An antibody at this site on the Bacteroidota reactive intermediate deaminase TdcF faced a largely polar, helical surface, rich in carboxylates, bordered by arginines and histidines, and offering only a little hydrophobic area. Covering such groups costs them their water, so a binder must supply hydrogen bonds and complementary charges in return. Variants of an antibody Fv were compared against this surface. All structures were generated by computation, and the effects on binding were estimated from them rather than measured.

Target sequence: MKHKILTEKAPQPSGNYSQAIQVENLVFISGQLPIKDNILLLDDHHNACRQCLENISNICIAAGGTINDIVKLNVYYTDVNYSIALDEVITEFFEAPFPARIRLGVTVISKGAKIEIDAIMCKKK

Starting Fv: VH: QVQLVQSGAEVKKPGASVKVSCKASGYTFTSYSINWVRQAPRQGLEWMGMIFPSTGVARYAQKFKDRVTMTRDTSTSTVYMELSSLRSEDTAVYYCARFPWYITPDDGRDYWGQGTLVTVSS VL: DIVMTQTPLSLSVTPGQPASISCRSSESLLSDDGFNYLYWYLHKPGQPPQLLIYLASYRASGVPDRFSGSGSGTDFTLKISRVEAEDVGVYYCMQRRGGRYTFGGGTKVEIK

A model of the two together, with the target as the first chain:
Amino acid sequence: MKHKILTEKAPQPSGNYSQAIQVENLVFISGQLPIKDNILLLDDHHNACRQCLENISNICIAAGGTINDIVKLNVYYTDVNYSIALDEVITEFFEAPFPARIRLGVTVISKGAKIEIDAIMCKKK
Amino acid sequence: QVQLVQSGAEVKKPGASVKVSCKASGYTFTSYSINWVRQAPRQGLEWMGMIFPSTGVARYAQKFKDRVTMTRDTSTSTVYMELSSLRSEDTAVYYCARFPWYITPDDGRDYWGQGTLVTVSS
Amino acid sequence: DIVMTQTPLSLSVTPGQPASISCRSSESLLSDDGFNYLYWYLHKPGQPPQLLIYLASYRASGVPDRFSGSGSGTDFTLKISRVEAEDVGVYYCMQRRGGRYTFGGGTKVEIK
Repeated sequence: MKHKILTEKAPQPSGNYSQAIQVENLVFISGQLPIKDNILLLDDHHNACRQCLENISNICIAAGGTINDIVKLNVYYTDVNYSIALDEVITEFFEAPFPARIRLGVTVISKGAKIEIDAIMCKKK
Repeated sequence: QVQLVQSGAEVKKPGASVKVSCKASGYTFTSYSINWVRQAPRQGLEWMGMIFPSTGVARYAQKFKDRVTMTRDTSTSTVYMELSSLRSEDTAVYYCARFPWYITPDDGRDYWGQGTLVTVSS
Repeated sequence: DIVMTQTPLSLSVTPGQPASISCRSSESLLSDDGFNYLYWYLHKPGQPPQLLIYLASYRASGVPDRFSGSGSGTDFTLKISRVEAEDVGVYYCMQRRGGRYTFGGGTKVEIK
């Protein structure tokens, strides 16, 4: 049985998808763009990476946990400097053991964003 | 232009604490971590830890984790490093630094404070 | 924490001759983005450390092209094609992979 997770503290879904879906103790979090208060952050690489993780953190809280419950991150960027900036920013939000991760350079991200991160959360019992 | 300006030299006795400040200017203070590195006479460089000014979260080298505290004040764009239970081996020049995180030519440089000499003697 | 081991501990070089410094890490510095988070510094007395090479092989701003870095995973090399008098000092490798950074023990470079 899947359950919808939604918080106003992260960007609202703008199409036929959910902000996050919970199945059992797993929460599948939609791709988070670096959007705060409906404004896309394009000014620097660190702030964009940070905003994506803050949005994910707020969704984790709405699901009844914290960002420390993330077990997988999928990272998409249009500029390699986002990947480099993320290596510092990830240590702001996580300690070892770090989440499993993939990072991919892509041609385009929706709304003109230059980074997008989705995640899988595993809630504690 | 990016500048990191540190507080002045200090002389301390063993067992005391020292708090070194590092004031940042010329960039968005909350965007980048600030690192602390020390260099003792005839010793190698040691990374002590870093602080993320946005959240105040700090990450410490294992060697120093029980004696070091890093804090920040976003209203003054200043970070602080406090080292407690000082020993003579803590005599060193202490640097704050913003490390490079990009591969573009303009970002291929780090920024260092001028250094703060801390002398621990009885 | 990741241990960084440098060799040699010291190096005496005739001016104009090449020099090579090795750095080995206890864990791979290759990240899932394809970059090696390995950095080379020159430290001279009375000055802050000077960044020479970042991400294993990129020269820092203002660094002469006689400096080059190479390597991947756990084994890295800094090369100076022609050592000059101003290159005297202690060279350090540093890793920035993961949440806690570490320096190597240093390699002192002197002119014969």

The prefixes H: and L: mark the antibody's heavy and light chains, and residues without a prefix belong to the target. Numbering is sequential along each chain. Each mutant was made from the best design up to that point, the current lead.

## L:Phe35 in CDR-L1

The L:phenylalanine 35 to tyrosine mutant was expected to bind about as tightly as the starting design. Both rings rested against the target's Val80 and Ile84, and the added hydroxyl found no partner on this hydrophobic patch. The starting design remained the current lead.

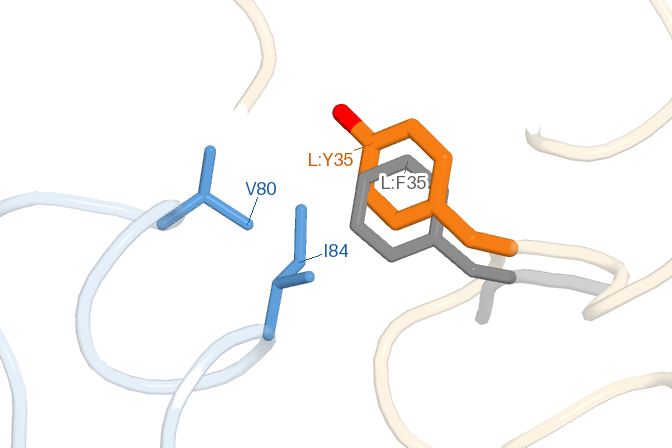
L:phenylalanine 35 to tyrosine beside Val80 and Ile84, with the old side chain gray, the new one orange and target residues blue. Throughout, dashed lines are the polar contacts of just the one model drawn; the text counts only contacts that most of the models share.

## H:Thr55 in CDR-H2

Predicted affinity increased following mutation of H:threonine 55 to serine, which was carried forward. Threonine had both hydrogen-bonded to Glu92 and pressed against it, whereas serine kept only the hydrogen bond. The hydroxyl therefore seemed the useful part, and the methyl group may have crowded the carboxylate.

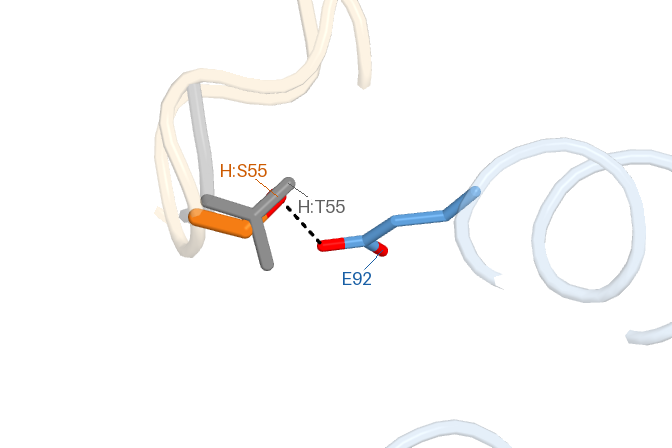
H:threonine 55 to serine beside Glu92.

## H:Ile103 in CDR-H3

When H:isoleucine 103 was changed to valine, modelled binding stayed flat, and the current lead was kept. Isoleucine lay against Ile84 and hydrogen-bonded through its backbone to Asn81, while valine only grazed Asn81. Those contacts apparently contributed little on balance.

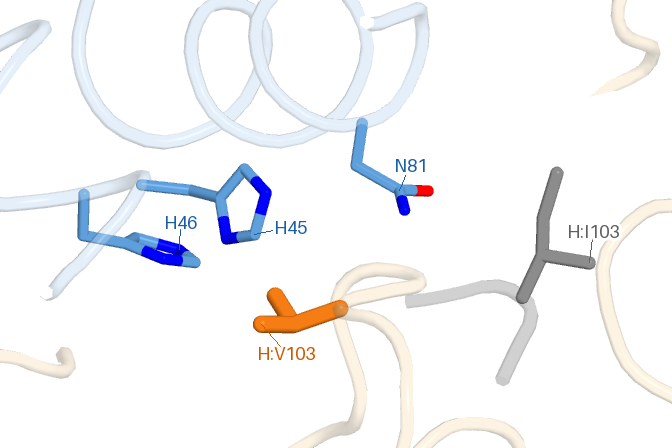
H:isoleucine 103 to valine near His45, His46 and Asn81, with the old binder laid onto the new pose.

## H:Pro100 in CDR-H3

The H:proline 100 to alanine mutant's predicted grip was tighter than before, and it became the current lead. Neither residue made sustained contact with the target. Elsewhere, L:Asp33 gained a hydrogen bond to Ser83 and L:Ser31 lost one to Asp87. This exchange did not clearly explain the gain, although removing proline's backbone constraint may have let the loop settle differently.

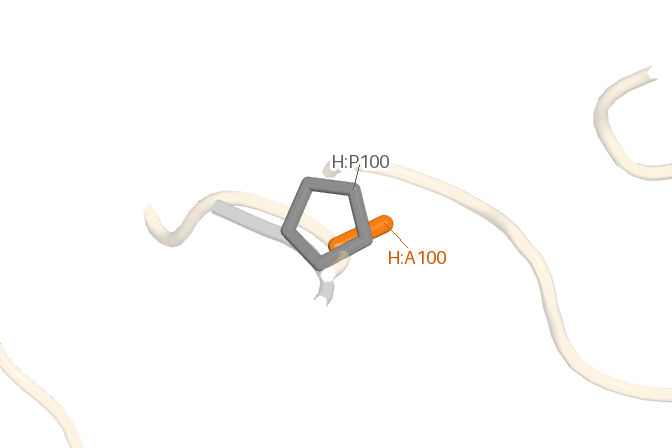
H:proline 100 to alanine, with no target residue near enough to be drawn.

## An acid at H:Phe52

With the current lead as the baseline, H:phenylalanine 52 to glutamate sharply lowered predicted affinity and was set aside. The CDR-H2 ring had lain across Glu88, Thr91 and Glu92 on a target helix, and the mutant could not be placed reliably. Glutamate presumably gave up that packing while bringing a negative charge between two others.

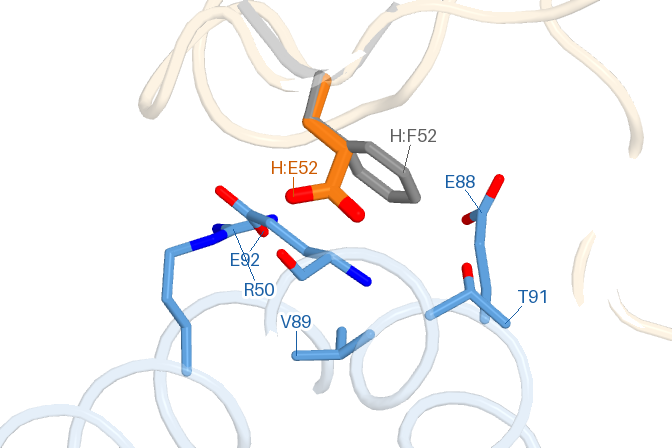
H:phenylalanine 52 to glutamate, laid onto the earlier pose, near Arg50, Glu88, Thr91 and Glu92.

## H:Arg59 in CDR-H2

The H:arginine 59 to isoleucine mutant was expected to bind far more weakly than the current lead, and was dropped. Arginine had lain against Glu95, formed a salt bridge with it, and hydrogen-bonded to the backbone of Thr91 and Glu92. No dependable binding geometry emerged with isoleucine, probably because a short hydrocarbon can replace none of those polar interactions.

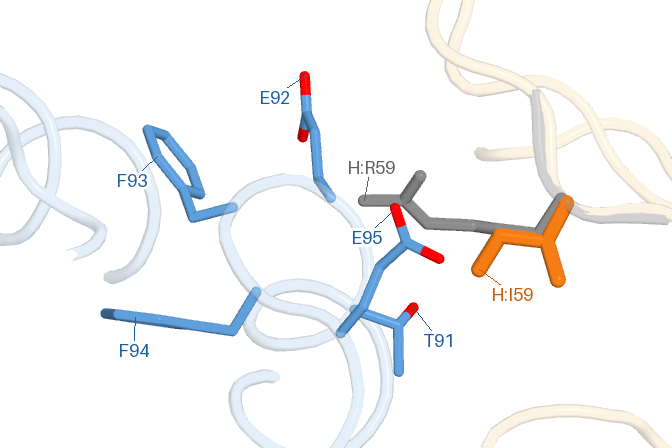
H:arginine 59 to isoleucine, laid onto the earlier pose, near Thr91, Glu92 and Glu95.

## L:Tyr101 in CDR-L3

Computed affinity was maintained following mutation of L:tyrosine 101 to serine, so the current lead stood. Tyrosine had only brushed Glu88, and serine made no lasting contact. Elsewhere, hydrogen bonds appeared from the H:Thr30 backbone to Arg50 and from L:Ser31 to Asp87, and H:Ser55 settled against Glu92, while H:Arg59 lost its bond to the Glu92 backbone. These shifts seemed to have little net effect.

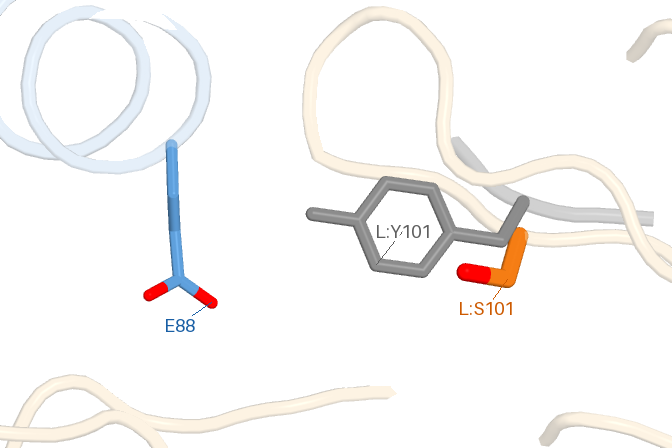
L:tyrosine 101 to serine beside Glu88.

## H:Ser33 in CDR-H1

When H:serine 33 was changed to asparagine, predicted binding went down, and serine was retained. Asparagine preserved the hydrogen bond to Glu88 and added packing against it. However, the H:Ser31 backbone bond to Arg50, the H:Tyr32 contact with His46 and the L:Asp33 bond to Ser83 all disappeared. The larger side chain may have held its own partner at the cost of displacing other parts of the interface.

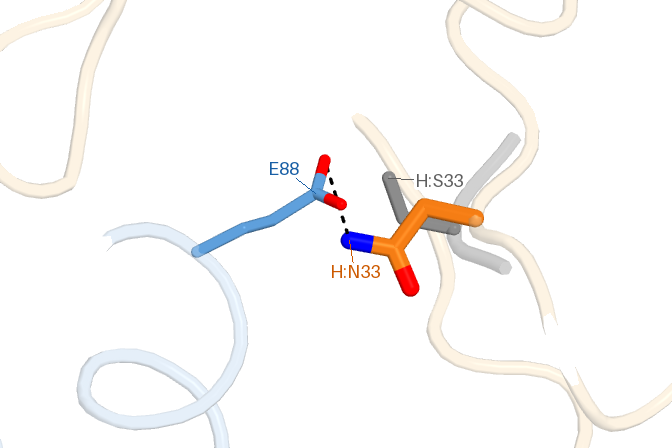
H:serine 33 to asparagine beside Glu88.

## L:Asp32 in CDR-L1

The L:aspartate 32 to tryptophan mutant's modelled grip was far looser than before, and it was discarded. Aspartate had formed salt bridges with the target's Arg101 and Arg103, both on a strand. With tryptophan, the arrangement of the complex was uncertain. Lost charge pairing was a likely cause, though the bulk of the indole may also have mattered.

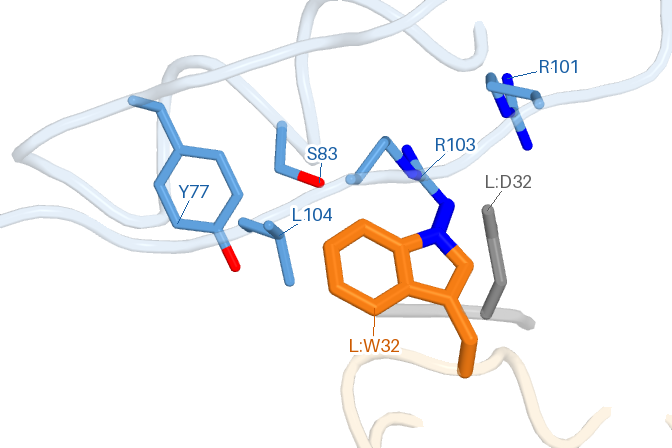
L:aspartate 32 to tryptophan near Tyr77, Ser83, Arg101 and Arg103.

## An amide at H:Phe52

Relative to the current lead, H:phenylalanine 52 to asparagine greatly lowered computed affinity and was not kept. In place of the ring's fit against Glu88, Thr91 and Glu92, there was no trustworthy docking arrangement. Since asparagine is neutral, charge repulsion alone seemed insufficient to explain this position's sensitivity.

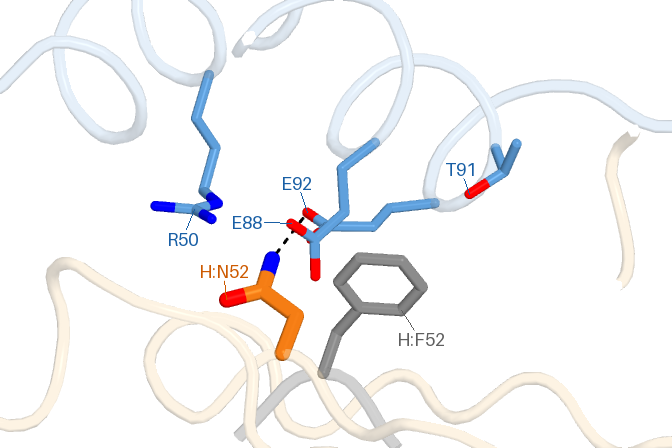
H:phenylalanine 52 to asparagine near Arg50, Glu88, Thr91 and Glu92.

## A phenyl ring at H:Tyr102

The H:tyrosine 102 to phenylalanine mutant was expected to bind about as tightly as the current lead, which stayed in place. The CDR-H3 ring still met His45, His46 and Asn81, but lost its contact with Ala85 and its hydrogen bonds to the His46 side chain and backbone. Either these were worth little, or a bond gained between the H:Thr30 backbone and Arg50 compensated.

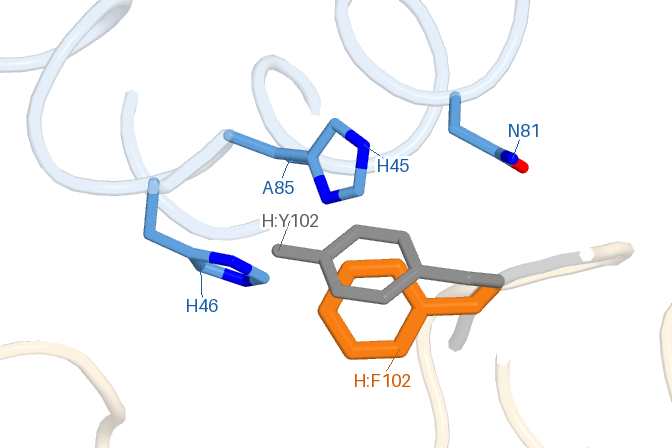
H:tyrosine 102 to phenylalanine among His45, His46, Asn81 and Ala85.

## An acid at H:Tyr102

Predicted affinity increased following mutation of H:tyrosine 102 to glutamate, and this mutant became the current lead. Glutamate gave up the ring's packing against His46 and Ala85 but still touched His45 and Asn81, and it hydrogen-bonded to both histidines where tyrosine had bonded only to His46. H:Ser33 also gained packing and a backbone hydrogen bond with Glu88, and H:Trp101 came against Asp87. A carboxylate plausibly suited the paired imidazoles, and its smaller size may have let neighbouring residues approach more closely.

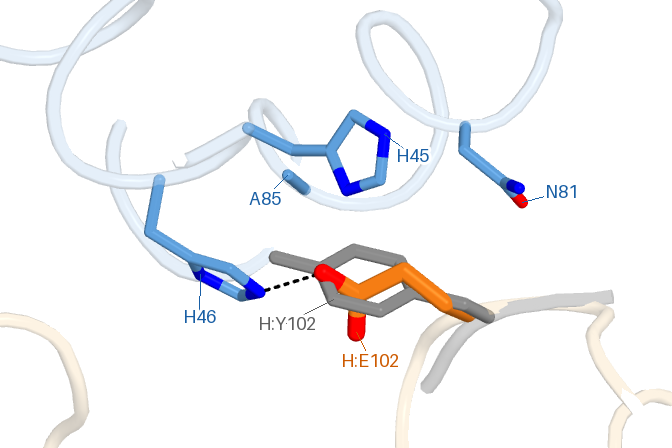
H:tyrosine 102 to glutamate among His45, His46, Asn81 and Ala85.

## A base at H:Phe52

When H:phenylalanine 52 was changed to lysine, modelled binding fell steeply, and the current lead was kept. A positive charge might have complemented Glu88 and Glu92, yet no convincing complex was obtained. With acidic, neutral and basic replacements all faring badly, the likeliest common cause was loss of the broad nonpolar face that covered those glutamates and Thr91.

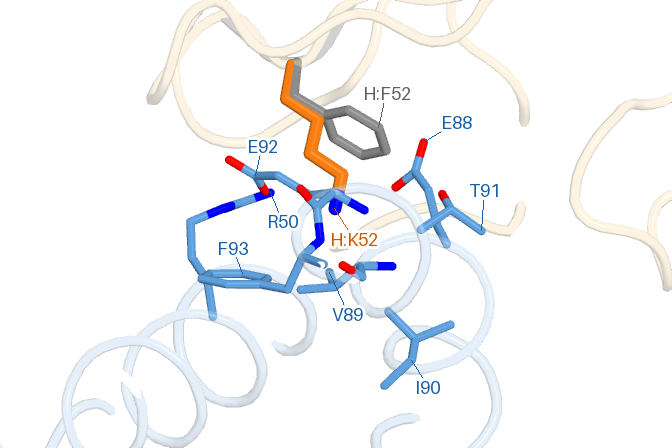
H:phenylalanine 52 to lysine, laid onto the earlier pose, near Arg50, Glu88, Thr91 and Glu92.

## H:Ser54 in CDR-H2

The H:serine 54 to asparagine mutant's predicted grip was neither appreciably tighter nor looser than before, and serine stayed. Both residues leaned on Arg50 and hydrogen-bonded to Glu92. Asparagine traded the hydrogen bond with Arg50 for one with the target's Glu54, apparently an even exchange.

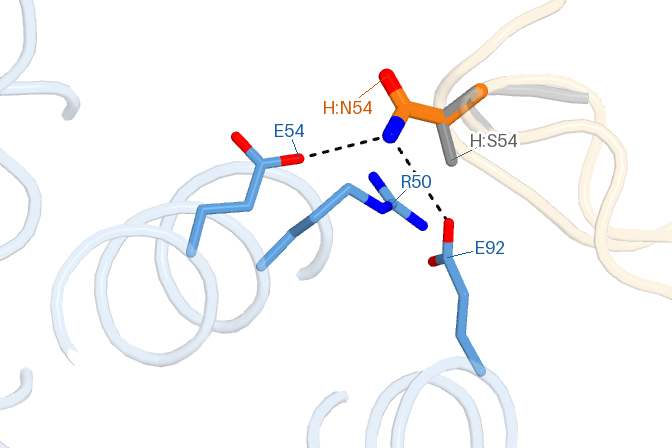
H:serine 54 to asparagine beside Arg50, Glu54 and Glu92.

## H:Trp101 in CDR-H3

Against the current lead, H:tryptophan 101 to arginine greatly lowered predicted affinity and was rejected. The indole had spanned His46, Ile84, Asp87 and Glu88, donating a hydrogen bond to the last. Arginine kept only His46 among these partners, hydrogen-bonding to it, and formed a salt bridge with Asp44. The backbone bonds from H:Ser31 to Arg50 and from H:Ser33 to Glu88 vanished, as did the H:Tyr32 contact with His46. A new ion pair seemingly could not replace a ring that braced two helices.

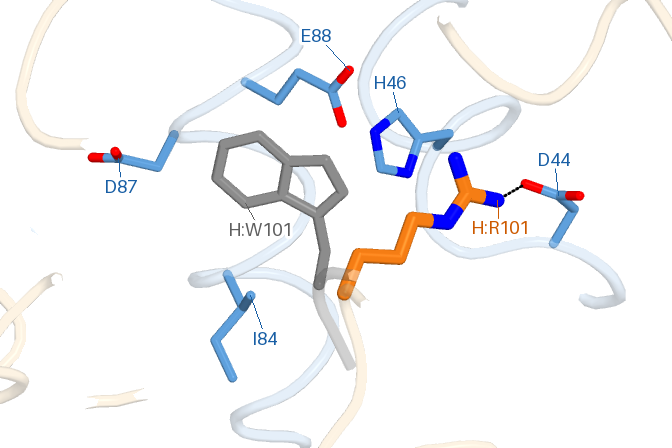
H:tryptophan 101 to arginine among Asp44, His46, Ile84, Asp87 and Glu88.

## The preferences of the site

The best design combined H:threonine 55 to serine, H:proline 100 to alanine and H:tyrosine 102 to glutamate. It was predicted to bind far better than the starting Fv, and its interface was modelled with confidence.

Final Fv: VH: QVQLVQSGAEVKKPGASVKVSCKASGYTFTSYSINWVRQAPRQGLEWMGMIFPSSGVARYAQKFKDRVTMTRDTSTSTVYMELSSLRSEDTAVYYCARFAWEITPDDGRDYWGQGTLVTVSS VL: DIVMTQTPLSLSVTPGQPASISCRSSESLLSDDGFNYLYWYLHKPGQPPQLLIYLASYRASGVPDRFSGSGSGTDFTLKISRVEAEDVGVYYCMQRRGGRYTFGGGTKVEIK

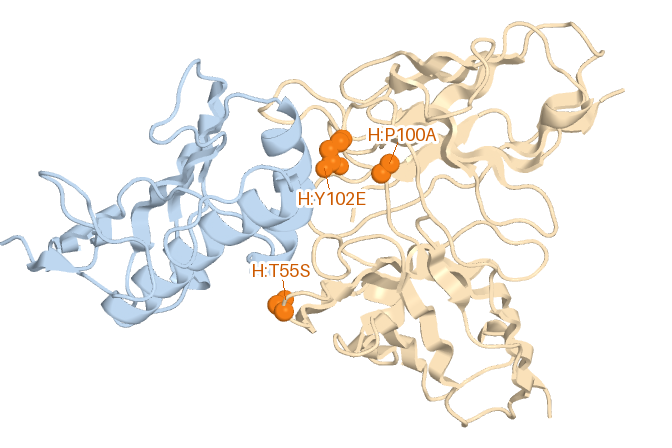
The whole final complex, with the target pale blue, the binder pale orange and the side chains that differ from the start as orange spheres.

The predictions favored an aromatic core flanked by matched charges. H:Phe52 and H:Trp101 provided broad packing around Glu88, while H:Arg59 paired with Glu95 and L:Asp32 with the target's Arg101 and Arg103. Around these anchors, they preferred the small hydroxyl side chains of H:Ser33 and H:Ser55 against target glutamates, the carboxylate of H:Glu102 beside the two histidines, and H:Ala100 over proline within the loop. L:Phe35, L:Tyr101, H:Ser54 and H:Ile103 each tolerated the one substitution tried.

The changes to avoid, on these predictions, were replacing either core aromatic with a polar or charged residue, even one of seemingly complementary charge, exchanging either charged anchor for a hydrophobic side chain, and enlarging H:Ser33.